# Design review: a minibinder for PqqD

The target is PqqD, a bacterial peptide chaperone in pyrroloquinoline quinone biosynthesis. Its binding site spans a set of strands, their connecting loops and an adjacent helical surface, and mixes nonpolar side chains with several arginines.

Target sequence: MSTIENHARPRLVRGVRLRWDDLRKLHWLLIPEGALQLNSTAAAILALCNGERTLNAIAAELQKQYQGENVVEDVRHLLSRISKRGLLIVEGIEPEPLPPTEKSNFSSGADLN

Starting binder, 83 residues: MNNFNNKDDIDIDEPKDKEDIDVEIIAEVLYMRYGSEEIYNLLIEIEKKGLKKVKKKIFKKWLSMSKKELEKELKKVLKKVLQ

In silico complex, binder last:
């Protein structure tokens, strides 16, 4: 995967959901294949990944609420990991789509996501 | 200020095999996977009757089942929880 450019506009693929788990005090990224644990910082980054903001704009928005150095590089690092899982679309480059849930014996069109 | 300044604070990971996963979370995932209100409602009822968490191992087992197999399994789980 090439490096995500500062002007790219990343978005999460369709069919994923961010979810707060009050019992465990964790965020989750829900996909049809399971659930990935997120800490609060990862969840904040992914909540801004809707295709409307460049990588730079995401980092700038987070800088308003967070203190730290290398915010752009931290965002880039997380998004690279998300992209390697096929969960991120960037401007002009699409990851391999998630396989549909066709591997199981589904009886309805519930996998039309 | 929140803890943004440490790369160990930015994390995305699969739950470990021994870690518990909330049944409410599982209900949402399995609804996304099967589109079955019956599966969803069974899991919510199971959760309300006291089974709040399951091990990742059990969740993986449920993910590997067909829709019909999972419905039968969850009805068995609900019966046990109601005892």
């Amino acid at each position: 995967m090439s490096t995500i450019e500062n002007h790219a506009r990343p978005r999460l693929v369709r069919g994923v959901r961010l979810r707060w788990d009050d019992l465990r005090k964790l965020h989750w990224l829900l996909i049809p294949e399971g659930a990935l644990q997120l800490n609060s910082t990862a969840a904040a980054i992914l909540a801004l990944c809707n295709g409307e903001r460049t990588l730079n704009a995401i980092a700038a928005e987070l800088q308003k609420q967070y203190q730290g150095e290398n915010v752009v590089e931290d965002v880039r690092h997380l998004l690279s990991r998300i992209s390697k899982r096929g969960l991120l679309i960037v401007e002009g480059i699409e990851p391999e789509p998630l396989p549909p849930t066709e591997k199981s014996n589904f009886s309805s069109g519930a996998d039309l996501n | 200020m929140n803890n943004f300044n440490n790369k160990d604070d930015i994390d995305i990971d699969e739950p470990k095999d021994k870690e518990d996963i909330d049944v409410e979370i599982i209900a949402e995932v399995l609804y996304m996977r099967y589109g079955s209100e019956e599966i969803y409602n069974l899991l919510i009822e199971i959760e309300k009757k006291g089974l709040k968490k399951v091990k990742k191992k059990i969740f993986k087992k449920w993910l590997s089942m067909s829709k019909k197999e999972l419905e039968k399994e969850l009805k068995k789980v609900l019966k046990k929880v109601l005892q």

All structures and outcomes here are computational predictions, untested by experiment. Each trial is compared with the parent sequence, meaning the best design up to that point.

## The binder's extended loop and its neighbours

Trial 1 puts leucine in place of Glu19, a binder loop residue that hydrogen-bonds to target Gln37. The variant is predicted to bind about as well as the parent sequence and is not kept. Leucine rests against target Trp28 instead, perhaps trading a polar contact for a nonpolar one of similar worth.

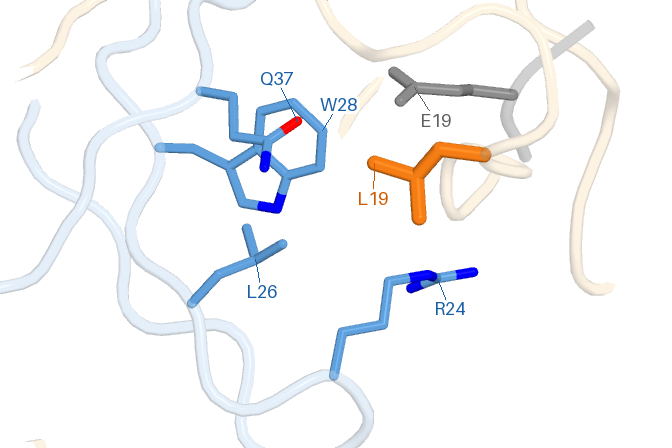
Leucine in place of Glu19, with the old side chain gray, the new one orange, and target Arg24, Leu26, Trp28 and Gln37 blue. Here and below, any dashes link polar atoms that lie close in one sampled model; a bond that most other predictions lack is treated as absent in the text.

Trial 2 combines tyrosine in place of Asn2, leucine in place of Asp13 and tyrosine in place of Ile25. Originally, Asn2 touches target Tyr66, Asp13 pairs backbones with target Gln37, and Ile25, in the first helix, meets target Arg19. Once these mutations are introduced, the predicted interaction weakens, and they are dropped. The binder cannot be placed reliably, so contacts offer no explanation.

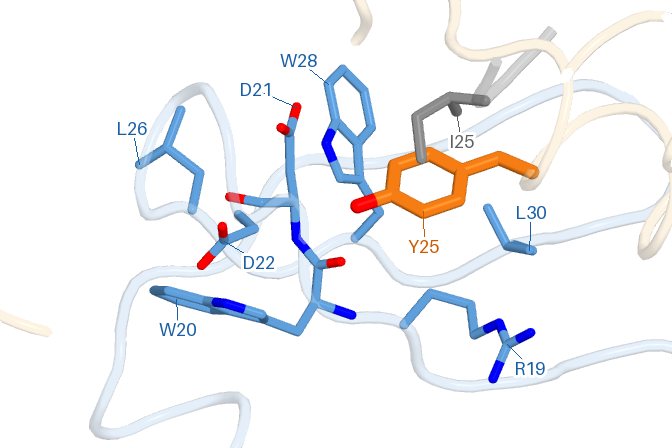
Tyrosine in place of Ile25, near target Arg19, Asp21, Trp28 and Leu30.

Trial 3 has valine in place of both Pro15 and Ile25, and leucine in place of Arg33. The loop proline lies against target Trp28, Ile25 against target Arg19, and Arg33 hydrogen-bonds from the first helix to the backbone of target Pro32. Compared with the parent sequence, the set is predicted to reduce affinity and is discarded. No dependable pose emerges, and any of the three could be responsible.

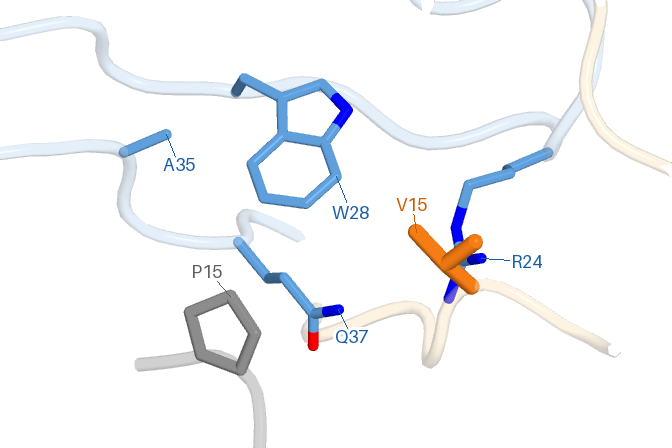
Valine in place of Pro15, overlaid on the parent pose beside target Trp28, Ala35 and Gln37.

Trial 4 puts glutamate in place of Asp20, whose backbone, in the binder's first strand, hydrogen-bonds to target Arg24. The model expects binding to hold, and Asp20 stays. The bond persists, presumably because a backbone contact depends little on side-chain length.

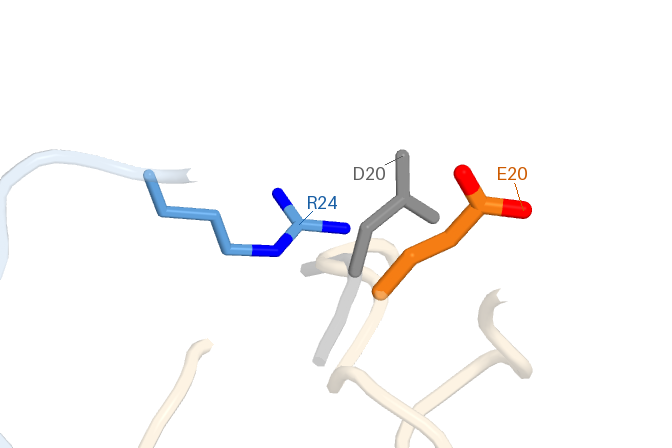
Glutamate in place of Asp20, beside target Arg24.

Trial 5 brings glutamate in place of Asp13, alanine in place of Pro15 and aspartate in place of Ser66. The first two positions contact target Gln37 and Trp28 respectively, while Ser66, in a later loop, has no steady partner. This variant is predicted to bind less avidly than the parent sequence, which stands. Its placement is uncertain, leaving the cause open.

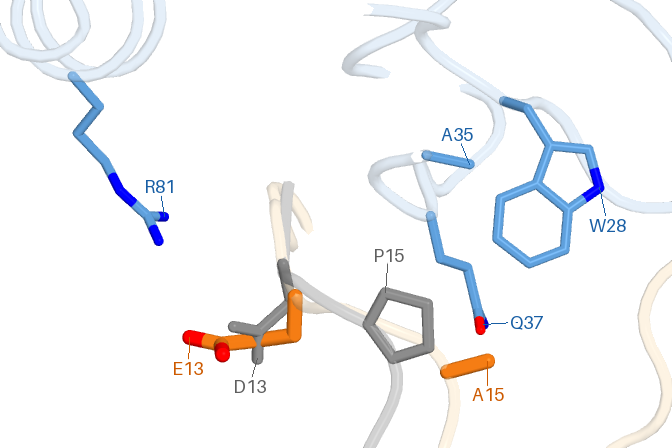
Glutamate in place of Asp13 and alanine in place of Pro15, near target Trp28, Gln37 and Arg81.

Trial 6 pairs threonine in place of Pro15, the partner of target Trp28, with tyrosine in place of Glu28. That first-helix glutamate forms salt bridges with target Arg17 and Arg19 and touches target Leu30. With both introduced, the modelled interaction weakens, and neither is kept. There is no clear pose, though tyrosine lacks the charge those bridges need.

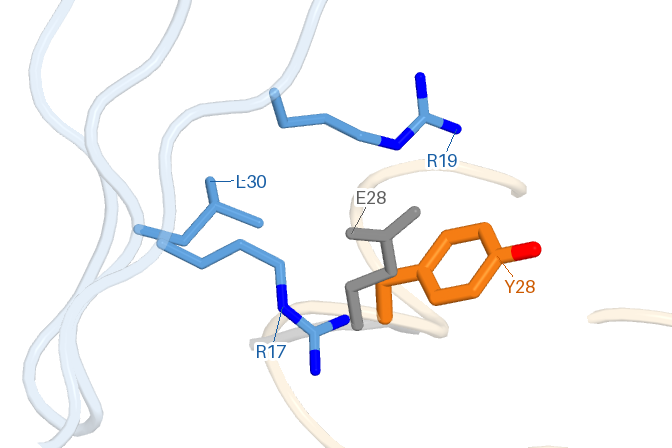
Tyrosine in place of Glu28, overlaid on the parent pose with target Arg17, Arg19 and Leu30.

Trial 7 tests glutamine in place of Pro15 alone, again opposite target Trp28. It is predicted to reduce affinity, so proline stays. The new contacts are unresolved, but proline plausibly both stiffens the loop and offers its ring to the tryptophan. Its loss may also have contributed in trials 3, 5 and 6.

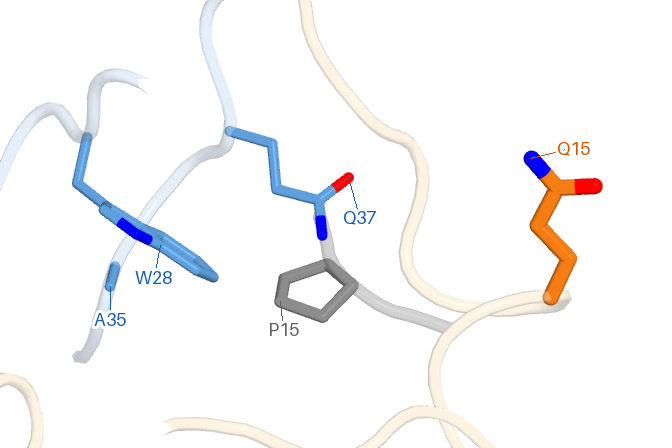
Glutamine in place of Pro15, overlaid on the parent pose with target Trp28, Ala35 and Gln37.

## The target's helical surface and the strand at Gln37

Trial 8 puts phenylalanine in place of both Ile10 and Arg33. The loop isoleucine sits against target Asp74 and Leu78, and the arginine bonds to target Pro32. The model expects binding to fall sharply, and the pair is dropped. Without a trustworthy pose, crowding at position 10 and a lost hydrogen bond at 33 are only possibilities.

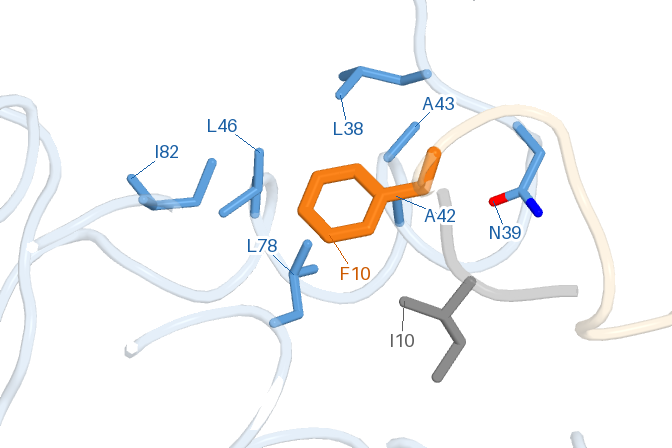
Phenylalanine in place of Ile10, overlaid on the parent pose among target Leu38, Ala42, Leu78 and Ile82.

Trial 9 has tyrosine in place of both Asp9 and Glu28, and threonine in place of Asp11. The Asp9 backbone bonds to target Asn39, Asp11 pairs with target Arg81, and Glu28 with target Arg17 and Arg19. The variant is expected to bind less avidly than the parent sequence and is set aside. Its geometry is unsettled, but removing acids that face arginines may cost electrostatic attraction.

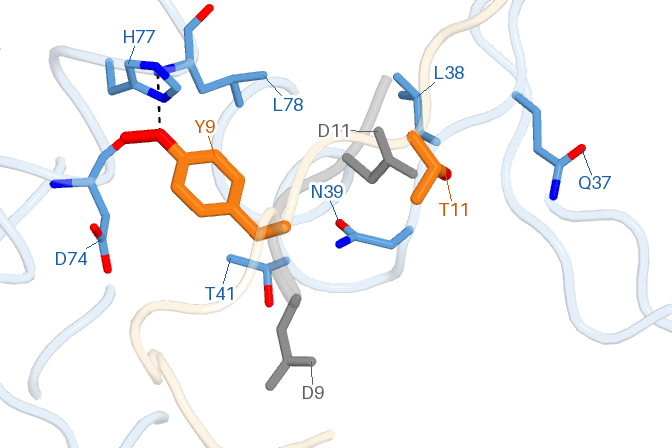
Tyrosine in place of Asp9 and threonine in place of Asp11, near target Asn39, Thr41, Asp74 and Leu78.

Trial 10 puts arginine in place of Asp13, the loop residue whose backbone pairs with target Gln37. Once it is introduced, the predicted interaction strengthens greatly, and this variant becomes the parent sequence. Arginine keeps the pairing, adds a hydrogen bond to Gln37 and lies against it, while binder Phe4 loses touch with target Asp74. The long, hydrogen-donating side chain probably engages the glutamine in a way aspartate cannot.

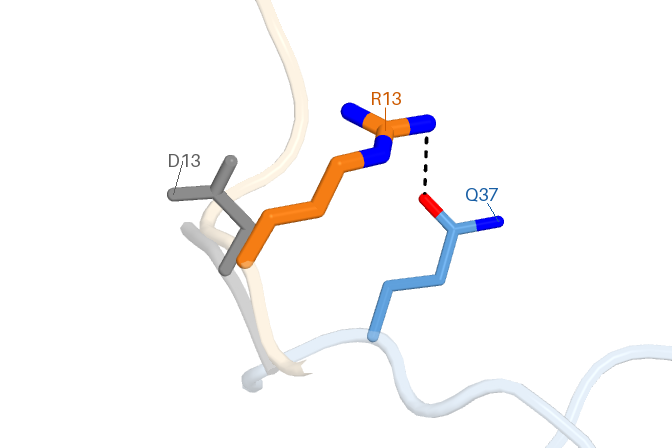
Arginine in place of Asp13, beside target Gln37.

Trial 11 puts alanine in place of both Ile12 and Arg13. Ile12 nestles against target Leu36 and Leu38, with its backbone bonded to target Arg81, and Arg13 holds target Gln37. The pair is predicted to reduce affinity severely and is not kept. No reliable pose remains, possibly because alanine is too small to supply the packing of these neighbouring side chains.

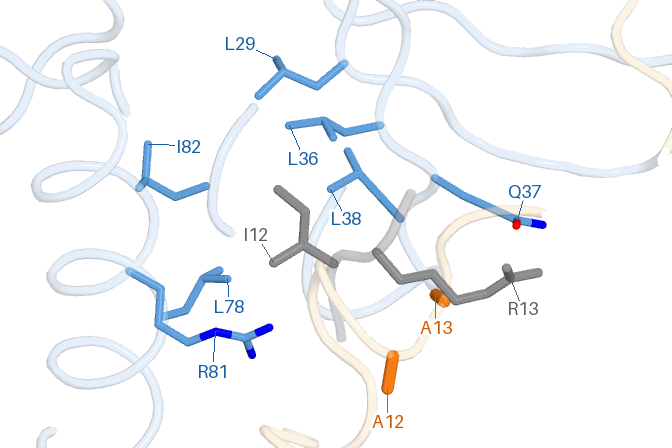
Alanine in place of Ile12 and Arg13, overlaid on the parent pose with target Leu36, Gln37, Leu38 and Arg81.

Trial 12 combines aspartate in place of both Ile10 and Glu24 with leucine in place of Lys53. Ile10 now touches target Thr41, Ala42, Ile45, Asp74 and Leu78. Glu24, in the first helix, forms a salt bridge with target Arg19, and Lys53, in the second strand, sits near the like-charged target Arg24. The model expects binding to rise, and all three mutations carry forward.

Binder Asp24 keeps the bridge, and Leu53 leans on target Arg24. Asp10 takes over backbone bonding to target Asn39 from binder Asp9 and Asp11. Binder Phe4 gains target Ile45 and Asp74, and binder Asp11 gains target Leu78. Relieved repulsion and a resettled loop are both plausible causes, and this trial cannot separate them.

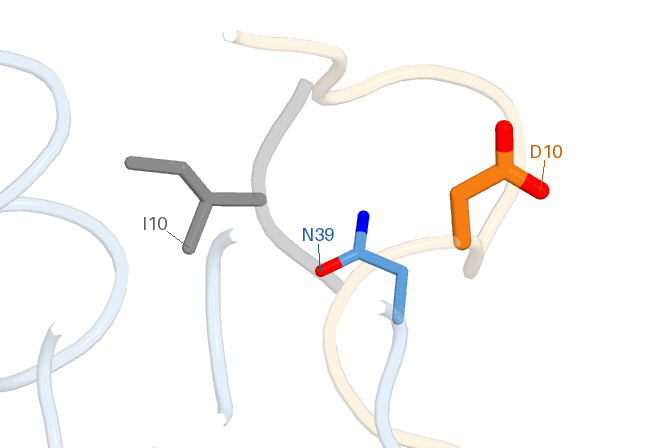
Aspartate in place of Ile10 beside target Asn39, with the earlier binder overlaid on the new pose.

## Polar contacts across the site

Trial 13 again puts glutamate in place of Asp20, whose backbone bonds to target Arg24. The variant is expected to bind about as well as the parent sequence, which stays. The bond survives, while binder Ile12 gains target Ile82 and binder Ile25 loses target Leu30. Either acid seems to serve.

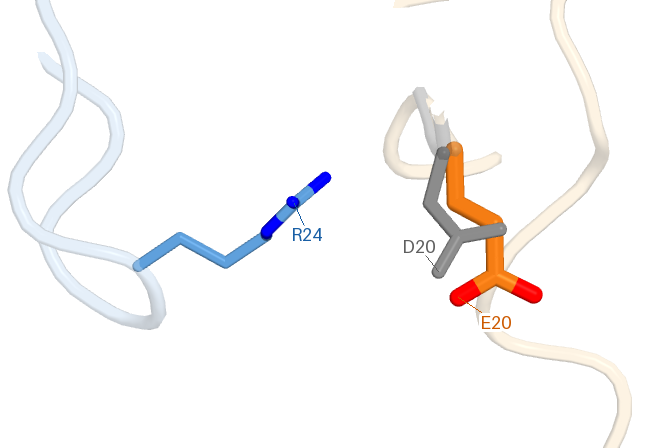
Glutamate in place of Asp20, with target Arg24.

Trial 14 tests alanine in place of Arg13, which engages target Gln37 through both backbone and side chain. Once alanine is introduced, the computed interaction weakens, so arginine stays. Position 13 retains only its backbone pairing, while binder Pro15 picks up Gln37 and binder Ile25 loses target Leu30. This supports a role for the arginine side chain. The steeper fall in trial 11 suggests Ile12 matters too, although the parent sequences differ.

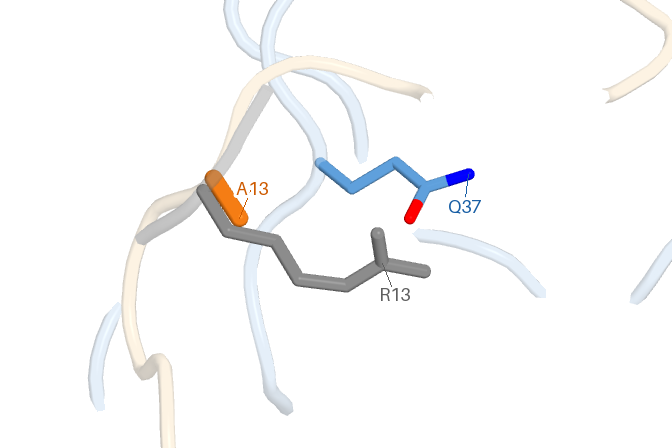
Alanine in place of Arg13, beside target Gln37.

Trial 15 puts serine in place of Met1, the binder's first residue, which has no steady contact in the parent sequence. It is predicted to preserve affinity and is not adopted. Serine only grazes target Gln67, probably too lightly to matter.

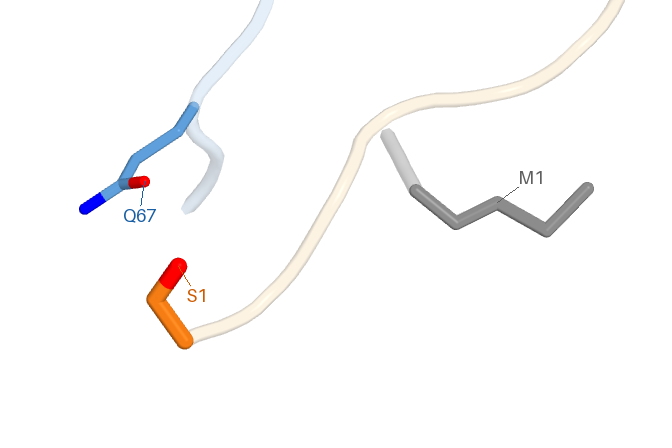
Serine in place of Met1 near target Gln67, with the earlier binder overlaid on the new pose.

Trial 16 pairs serine in place of Asp22 with glutamate in place of Asp24. Asp22, in the binder's first strand, touches target Arg24 and the like-charged target Asp21, while Asp24 bridges to target Arg19. The model expects binding to rise, and both mutations are kept. Ser22 hydrogen-bonds to target Asp21, whereas Glu24 only brushes target Arg19. Binder Ile12, Ile25 and Leu53 gain target Ile82, Asp21 and Leu23 respectively. Exchanging repulsion for a hydrogen bond is a plausible reason, but neither mutation is tested alone.

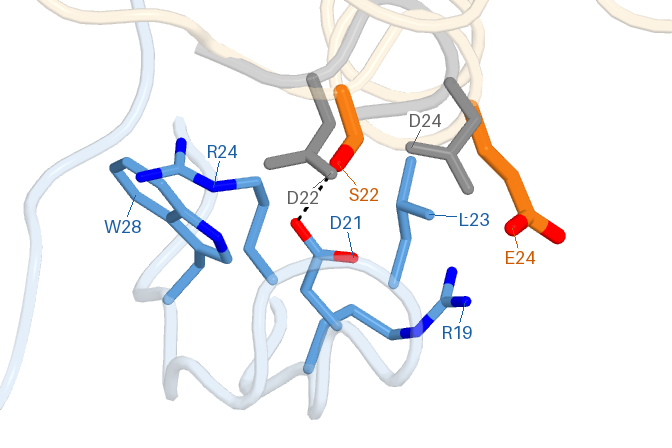
Serine in place of Asp22 and glutamate in place of Asp24, near target Arg19, Asp21, Leu23 and Arg24.

## The whole interface

The trial 16 variant ranks best, far above the start, with a confidently predicted interface. It differs from the start in carrying Asp10, Arg13, Ser22 and Leu53.

Final sequence: MNNFNNKDDDDIREPKDKEDISVEIIAEVLYMRYGSEEIYNLLIEIEKKGLKLVKKKIFKKWLSMSKKELEKELKKVLKKVLQ

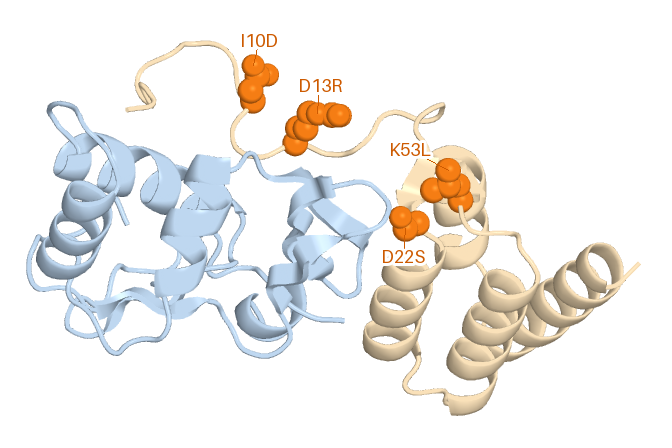
The final complex, with the target pale blue, the binder pale orange and side chains that differ from the start as orange spheres.

The predictions favor a binder loop that pairs backbones with target Gln37 and Asn39. Along it, the clearest preferences are arginine at 13 for target Gln37 and proline at 15 for target Trp28. Combined mutations suggest a sizeable aliphatic residue at 12 for target Leu36, Leu38 and Ile82, and acids at 11 and 28 for target Arg81 and Arg19. They also point to a small, neutral hydrogen-bond donor at 22 and a nonpolar residue at 53. Binder Phe4, Val29 and Met32 add nonpolar packing but are never varied.

The predictions weigh against shrinking binder positions 12 and 13 to alanine or replacing Pro15. Less certainly, they disfavor like charges beside target Asp21 and Arg24, and aromatic residues at binder positions 10, 25, 28 and 33, which appear only in combinations that rank lower.